Researcher: The target is an ATP-binding protein from Gemmobacter.

Target sequence: MLHSFSIPRDLAAISPLSQSVTALMVPAFDQDARDAVDLALVEALSNAVQHGTKDSAKSIGLEVVLTETEITLDIIDSTPPMPLFLLEDLDPDALEVDPDDLENLPETGRGLALIVMMMDEVAFHHIDDQTRLRLTRRR

Starting minibinder sequence: SNVLFLKNDPKDPDIIALRKNMLKLQKIFEELKAGGSTMKQLEAYKKILKETREILKGISPKYQEFVDVVLGEANYVEKIVDKLIKKLQ

Structure prediction before any mutation:
């Protein structure tokens, strides 16, 4: 079953989309698989919003294919290849932290490493000026 | 097909253990962001991170291509956790 989504380049749009996707996984996938997909999808979409084009007219595409045994997610974007890791641009020694408010911490560079750890297969392609990140998790 | 293709064996005990620990760390981190930091949460984070480093030391070389990335994130977050611990003392 194919489901197609298009979201604006806005961090606030990501969690509602991930909740819609993981709701489709019930009851075939257990909570651990749904949590893994939620984490990987949120991270992939966050990277696209934060490190991709700033052209607000360019939405991010998501294609979801569900079978009885696996979920496949394609994140489709017109930006350069998704960064593998961005921590080298961060200096934790210069960072000011507030124990009561951590919302302003920079995103860590948890991109591809976290995604790969949570998913069974990860593939990244560049097709016709689009990037396509394919994530697969099996039941 | 042309840039990156990676597989994780879901039956590999090291992959299973890493997935468990990554989920625990992420859940603690989200709790810290949502409700502020406590010493108990920060110390739990460091304990799980230490366990995660031990698994990564012994993991199959076929996964080595992202071990440095995972360790780099662990080092970064641990410095943040250490700063938070210091501010709470």
């Amino acid at each position: 079953m194919l489901h197609s989504f298009s979201i604006p380049r806005d961090l606030a749009a990501i969690s509602p989309l991930s909740q819609s996707v993981t709701a489709l996984m019930v009851p075939a996938f257990d909570q651990d698989a749904r949590d893994a997909v939620d984490l990987a999808l949120v991270e992939a979409l966050s990277n696209a919003v934060q490190h991709g084009t700033k052209d607000s007219a360019k939405s991010i595409g998501l294609e979801v294919v569900l079978t009885e045994t696996e979920i496949t997610l394609d994140i489709i974007d017109s930006t350069p290849p998704m960064p593998l890791f961005l921590l080298e641009d961060l200096d934790p020694d210069a960072l000011e932290v507030d124990p009561d408010d951590l919302e302003n911490l920079p995103e860590t560079g948890r991109g591809l490493a976290l995604i790969v750890m949570m998913m069974d297969e990860v593939a990244f392609h560049h097709i016709d000026d689009q990037t396509r990140l394919r994530l697969t998790r099996r039941r | 097909s042309n840039v990156l293709f990676l597989k994780n064996d879901p039956k590999d005990p090291d992959i299973i253990a890493l997935r468990k620990n990554m989920l625990k760390l992420q859940k603690i981190f989200e709790e810290l962001k949502a409700g502020g930091s406590t010493m108990k949460q920060l110390e739990a984070y460091k304990k799980i991170l230490k366990e995660t480093r031990e698994i990564l030391k012994g993991i199959s070389p076929k996964y080595q291509e992202f071990v440095d990335v995972v360790l780099g994130e662990a080092n970064y977050v641990e410095k943040i956790v250490d700063k938070l611990i210091k501010k709470l003392q």

Modeller: All structures and binding outcomes here are computed predictions, not measurements.

Researcher: Is mutating the binder from E to I at position 65 and E to K at 73 beneficial, detrimental or neutral?

Modeller: Detrimental, by prediction. Both sit in helix 3, and position 65 has no steady target contact either way. K73 gains a salt bridge to target E107, but loses target L87 and brings a positive charge near target R110. Binder S37 also loses its hydrogen bonds to target P99.

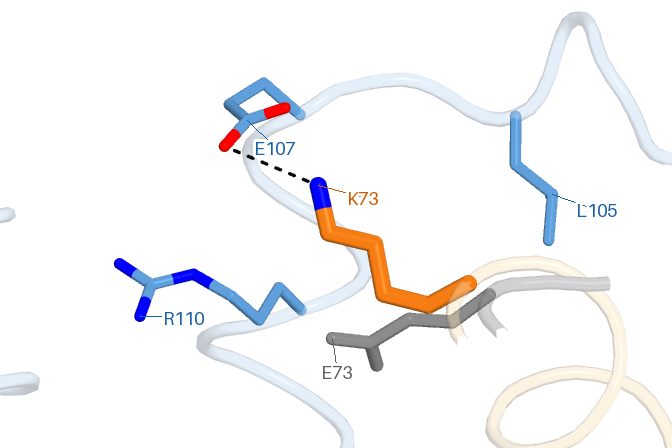
E to K at 73 near target E107 and R110, old binder overlaid on the new pose, with the old side chain gray, the new orange and target residues blue. These views use one predicted model apiece and draw its polar contacts as dashes; the discussion ignores those that don't recur across predictions.

Researcher: Could M to Y at position 22 and E to Q at 73 boost binding?

Modeller: No, predicted binding stays level. In helix 1, Y22 keeps target M117, adds A113 and L114, and hydrogen-bonds to the L114 backbone. Q73 trades target L87 for A113. The extra contacts bring no net gain.

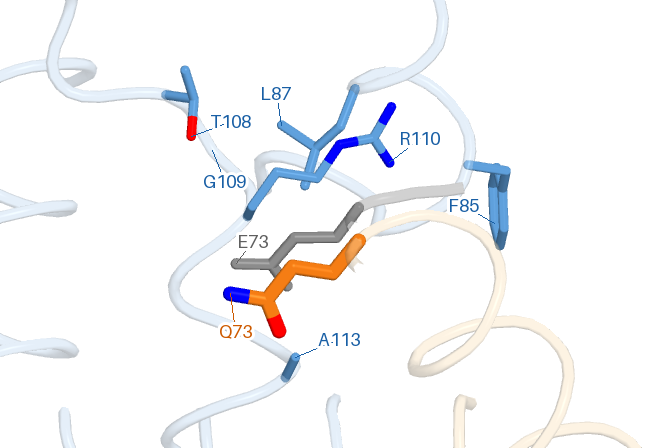
E to Q at 73, with target L87, R110 and A113.

Researcher: K to I at position 7, K to I at 33 and I to L at 80: keep or toss?

Modeller: Toss; predicted binding worsens. The original residues rest against target E121, L102 and L95, respectively. The variant cannot be placed reliably, so its contacts offer no explanation.

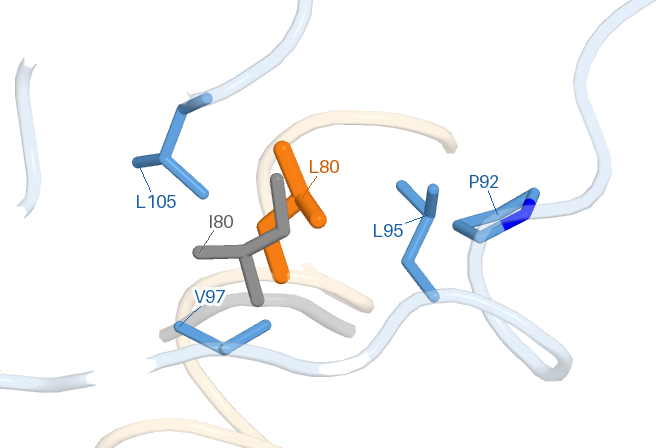
I to L at 80, with target L95, V97 and L105.

Researcher: Would one anticipate weaker binding with R to F at position 19, K to M at 33 and I to M at 80?

Modeller: Yes, much weaker binding is anticipated, with no dependable pose. Binder R19, in helix 1, forms a salt bridge with target D120 and hydrogen bonds to the backbone of M117 and M119. Phenylalanine can do neither, though the other mutations may also contribute.

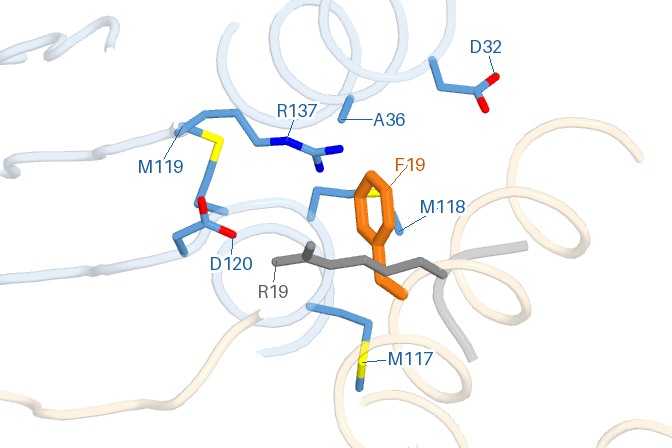
R to F at 19, overlaid on the earlier pose near target M117, M119 and D120.

Researcher: Would you expect L to F at position 4, L to I at 32 and E to R at 73 to destabilise the complex?

Modeller: No, predicted stability stays about the same. F4 keeps the binder strand's backbone bond to target F124 and adds packing on F124 and L112, while binder position 32 remains marginal. R73 lies against target R110, A113 and L114, so positive charge alone probably doesn't explain the earlier lysine result.

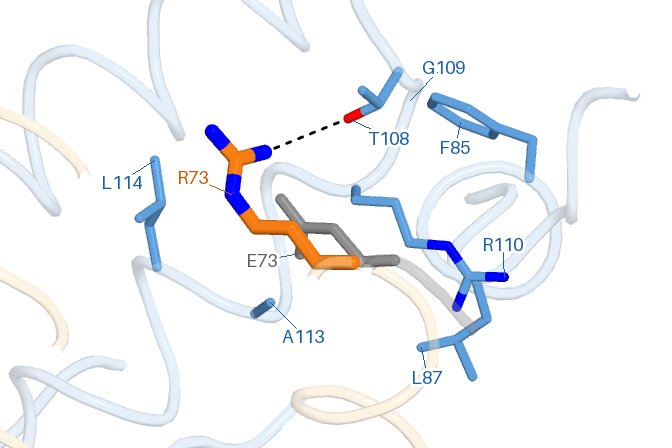
E to R at 73, with target R110, A113 and L114.

Researcher: Which label fits R to N at position 19, K to L at 33 and E to D at 73: beneficial, detrimental or neutral?

Modeller: Strongly detrimental in the prediction, and the pose is uncertain. Asparagine lacks the charge and reach that arginine offers target D120, a plausible cause that this variant doesn't isolate.

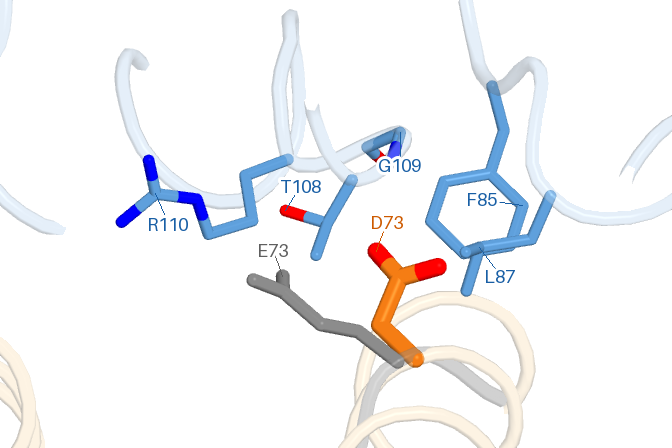
E to D at 73, overlaid on the earlier pose near target L87 and R110.

Researcher: Could F to I at position 29, V to A at 70 and K to H at 83 strengthen binding?

Modeller: Yes, predicted binding improves greatly, and this becomes the running best. H83 rests on target P99, replacing lysine's hydrogen bonds to the target backbone at P92, D93 and L95. Neither I29 nor A70 has a steady contact. Binder K33 now meets target L105, formerly F29's partner, and binder L23 shifts from target M118 to D32 and D35. The smaller side chains may let the helices settle differently, but no single mutation can take credit.

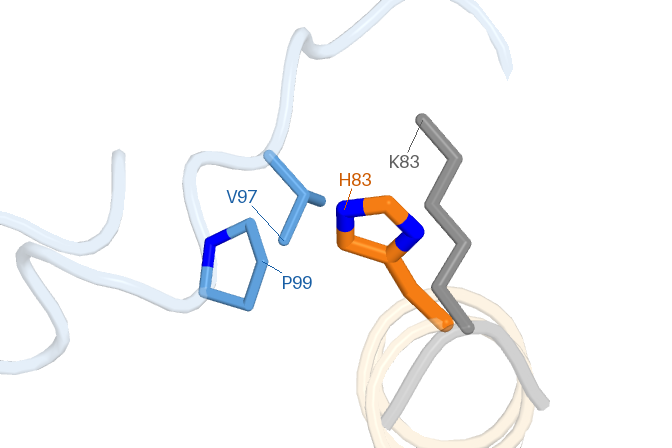
K to H at 83 near target V97 and P99, old binder overlaid on the new pose.

Researcher: On that background, keep or toss V to L at position 69 with Y to F at 76?

Modeller: Either; predicted binding is about equal, so the running best stands. L69 extends from target M117 to R110, A113 and L114. F76 loses tyrosine's hydrogen bond to the target P106 backbone but packs against V97, L105 and P106. Gains and losses may cancel.

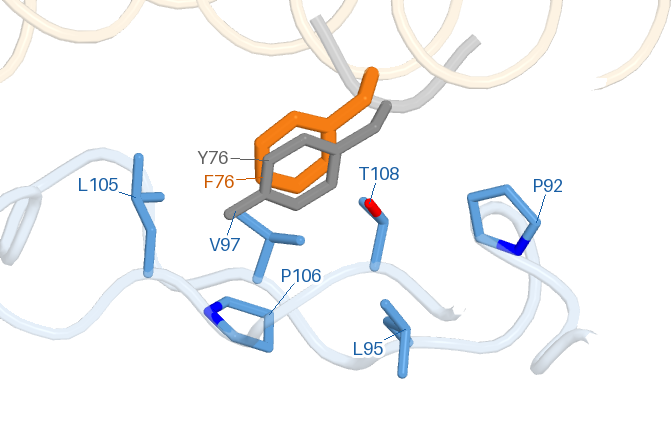
Y to F at 76, with target V97, L105 and P106.

Researcher: Should R to Y at position 19, L to Q at 23 and K to R at 87 bind less well than the running best?

Modeller: Yes, far weaker binding is expected, and no trustworthy pose emerges. Tyrosine cannot replace the salt bridge to target D120. The other mutations put at risk binder L23's packing and binder K87's salt bridge to target D100.

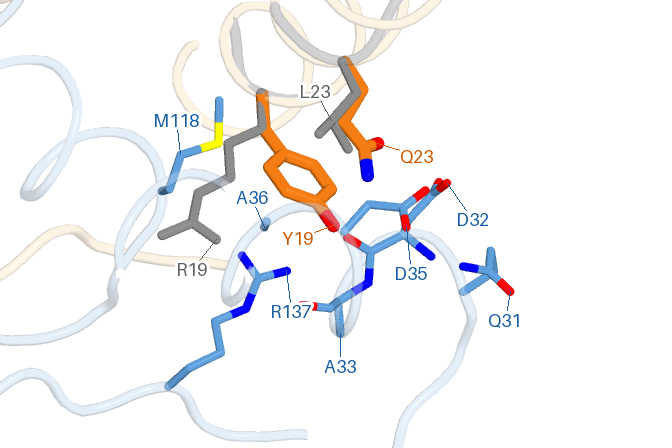
R to Y at 19 and L to Q at 23, overlaid on the earlier pose near target D32, D35 and M118.

Researcher: Would F to W at position 66, K to R at 79 and L to I at 84 destabilise the complex?

Modeller: Yes, severely, as modelled. W66 retains target V116 and M117 but loses A113, and binder Y76 stops packing on target P106. R79 adds hydrogen bonds to the target backbone and I84 reaches target L102, yet these don't compensate. Perhaps tryptophan fits poorly against the target helix.

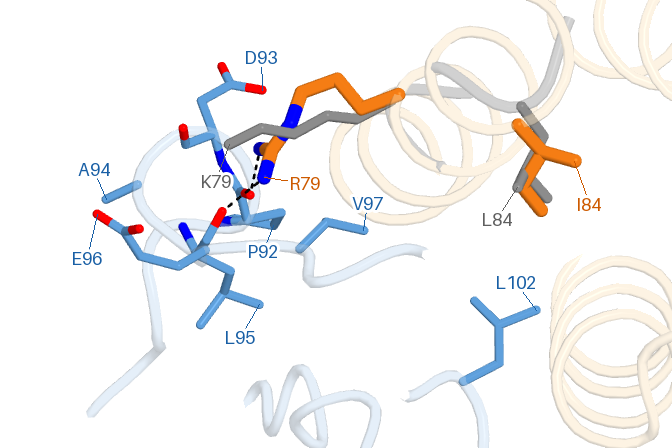
K to R at 79 and L to I at 84, with target P92, D93, L95 and L102.

Researcher: How would you label M to I at position 22, G to I at 72 and Y to D at 76?

Modeller: Detrimental to predicted binding. I22 adds target L114, and I72 reaches target L90, P92 and R110. However, D76 touches only target V97, whereas tyrosine spans L95, P106 and T108. A short acid probably suits this largely nonpolar loop less well.

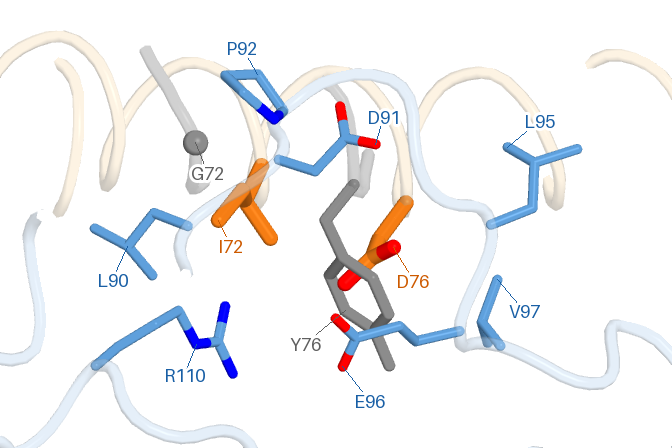
Y to D at 76 and G to I at 72, with target L90, P92, V97 and R110.

Researcher: Could N to S at position 2, M to W at 22 and K to R at 79 boost affinity?

Modeller: No, predicted affinity falls sharply. S2 keeps the backbone bond to target H126, W22 adds target R110 and L114, and R79 gains a salt bridge to target D93. Binder V69 loses target M117, but the contacts don't explain so large a drop.

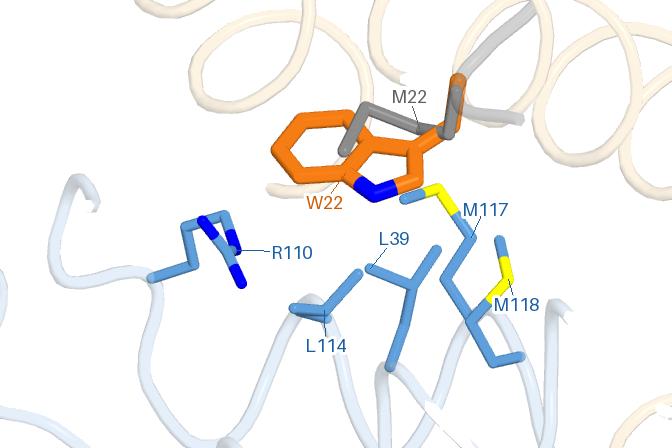
M to W at 22, with target R110, L114, M117 and M118.

Researcher: L to M at position 4, K to L at 7 and F to N at 66: keep or toss?

Modeller: Toss; computed binding is much worse. M4 loses the backbone bond to target F124, while L7 still meets target E121. N66 only grazes target M117, where phenylalanine covers A113, V116 and M117. Lost strand pairing and lost hydrophobic packing could both matter.

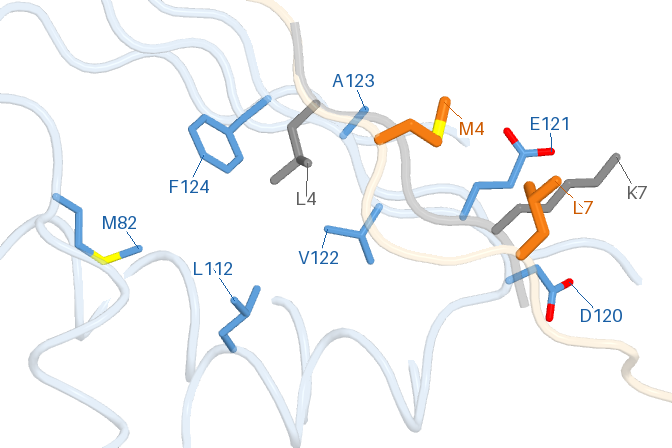
L to M at 4 and K to L at 7, with target E121, V122 and F124.

Researcher: Would one anticipate weaker binding from I to S at position 15, R to E at 19 and K to V at 79?

Modeller: Yes, a large loss is anticipated. Position 15 has little contact to lose. E19 pairs with target R137, but gives up the D120 salt bridge and the bonds to the M117 and M119 backbone. V79 swaps a hydrogen bond to target L95 for packing on P92. Matching R137's charge seems insufficient compensation.

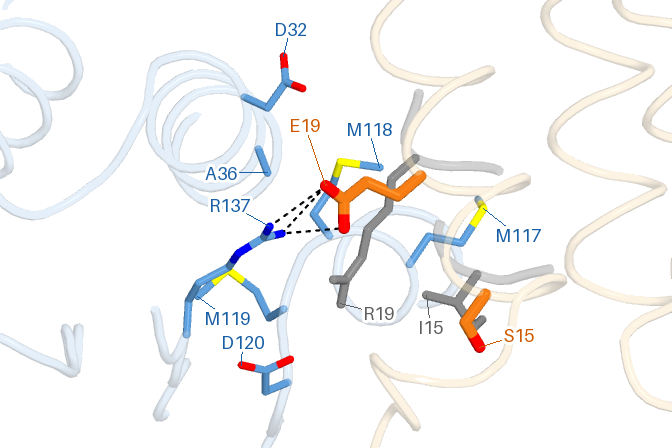
R to E at 19 and I to S at 15, with target M117, D120 and R137.

Researcher: Would you expect L to R at position 4 and M to R at 22 to destabilise the complex?

Modeller: Yes, a less stable complex is predicted. R4 preserves the backbone bond to target F124. R22 places a charge among target L114, M117 and M118, which is probably costly. Binder V69 also loses target M117, and binder E73 its hydrogen bond to target T108.

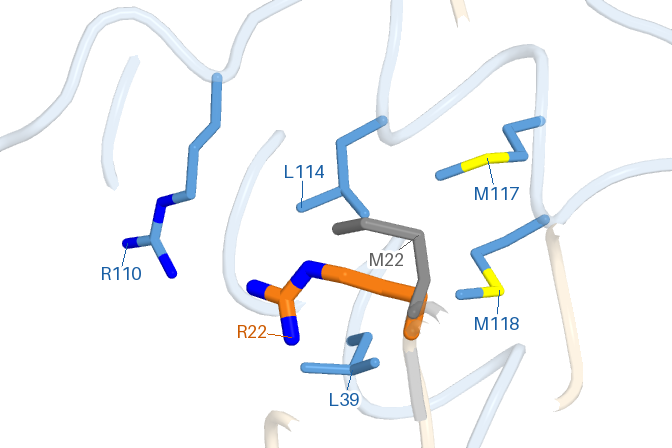
M to R at 22, with target L114, M117 and M118.

Researcher: Choose a label for N to A at position 2, L to R at 23 and G to L at 35.

Modeller: Highly detrimental, as predicted. R23 gains a salt bridge to target D32, and the binder's loop residue L35 finds no steady partner. A2 loses the backbone bond to target H126, so the end of the strand may be loosening.

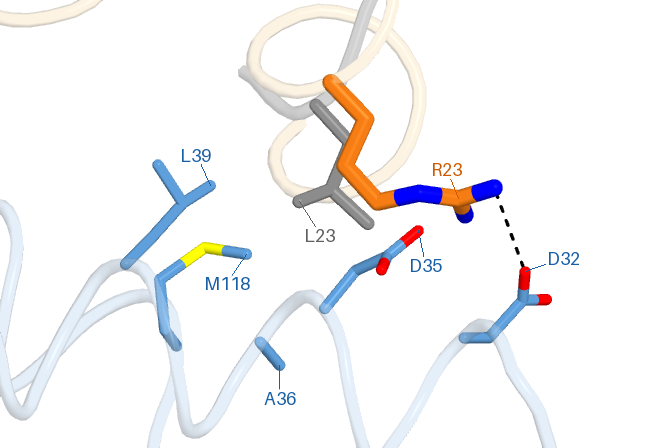
L to R at 23, with target D32 and D35.

Researcher: Could A to V at position 70 and H to L at 83 boost binding?

Modeller: Yes, predicted binding improves, making this the running best. The restored V70 sits against target M117, and L83 moves from target P99 to V97. Binder M22 also gains target L39. Better hydrophobic packing is a reasonable explanation, though the two mutations aren't separated.

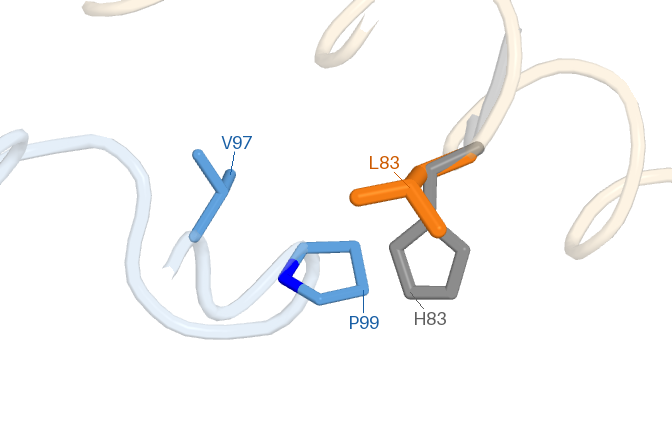
H to L at 83, with target V97 and P99.

Researcher: From there, keep or toss L to I at position 4, I to F at 29 and E to K at 43?

Modeller: Toss; predicted binding worsens greatly. I4 keeps its backbone bond to target F124 and adds target L84. Neither F29 nor K43, in helix 2, has a steady contact. Binder M22, L23 and K33 lose target L39, D32 and L105, respectively.

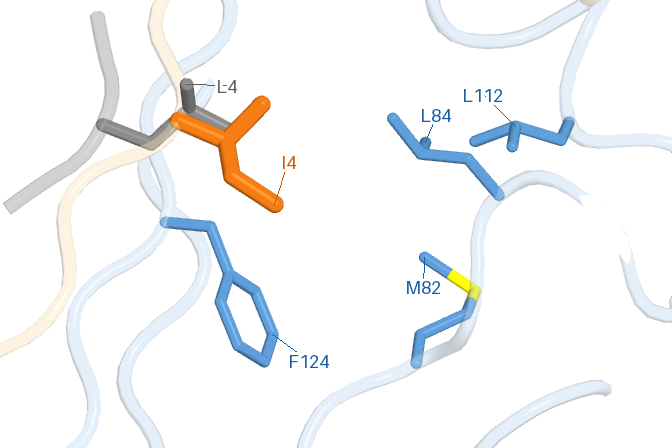
L to I at 4, with target L84 and F124.

Researcher: Would just L to I at position 4 and I to F at 29 bind less well than the running best?

Modeller: No, comparable binding is anticipated, and the running best stays. I4 packs against target P83 and F124, and F29 against target L105 and E107. This implicates E to K at 43 in the preceding loss, at least alongside these mutations. That position has no steady target contact, so its effect is presumably indirect.

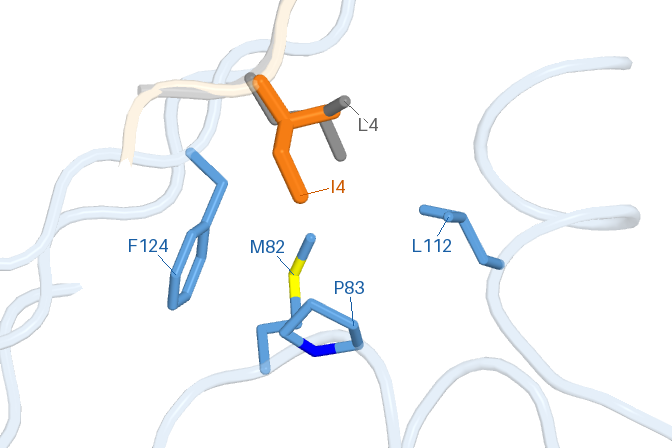
L to I at 4, with target P83 and F124.

Researcher: Which design is best overall?

Modeller: The one carrying F to I at position 29 and K to L at 83, with position 70 back to valine. Its predicted binding is far better than the start's, and its interface is modelled with confidence.

Final sequence: SNVLFLKNDPKDPDIIALRKNMLKLQKIIEELKAGGSTMKQLEAYKKILKETREILKGISPKYQEFVDVVLGEANYVEKIVDLLIKKLQ

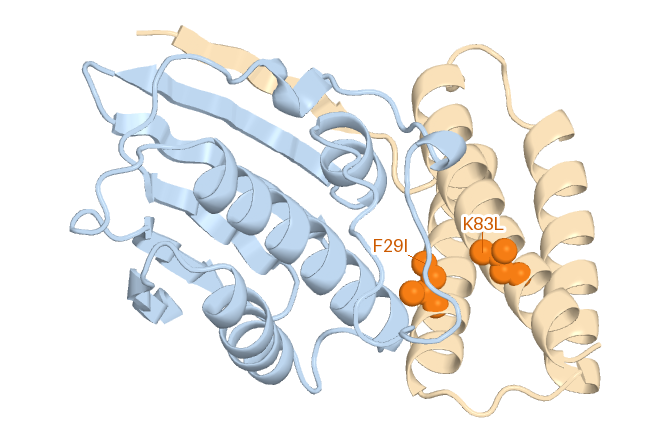
The final complex, target pale blue and binder pale orange, with side chains that differ from the start as orange spheres.

Researcher: What does this target want from a binder?

Modeller: The predictions favor a strand whose backbone at binder positions 2, 4, 6 and 8 pairs with target H126, F124, V122 and D120. They also favor arginine at 19, bonding to target D120 and the nearby backbone. Every variant replacing it fares far worse, though always with other mutations present.

The target helix from A113 to M118 suits hydrophobic partners, here binder M22, F66, V69 and V70. The target loop from P92 to T108 suits an aromatic at binder position 76 and aliphatic residues at 80, 83 and 84. Binder K87 and E73 add salt bridges to target D100 and R110, although position 73 tolerates glutamine or arginine in variants of the starting design.

With the same caution about combined mutations, the predictions argue against charge at 22, an acid at 76, tryptophan or asparagine at 66, lysine at 43, and anything that loosens the strand pairing. They favor preserving the overall fit, since extra contacts at one position often bring no gain.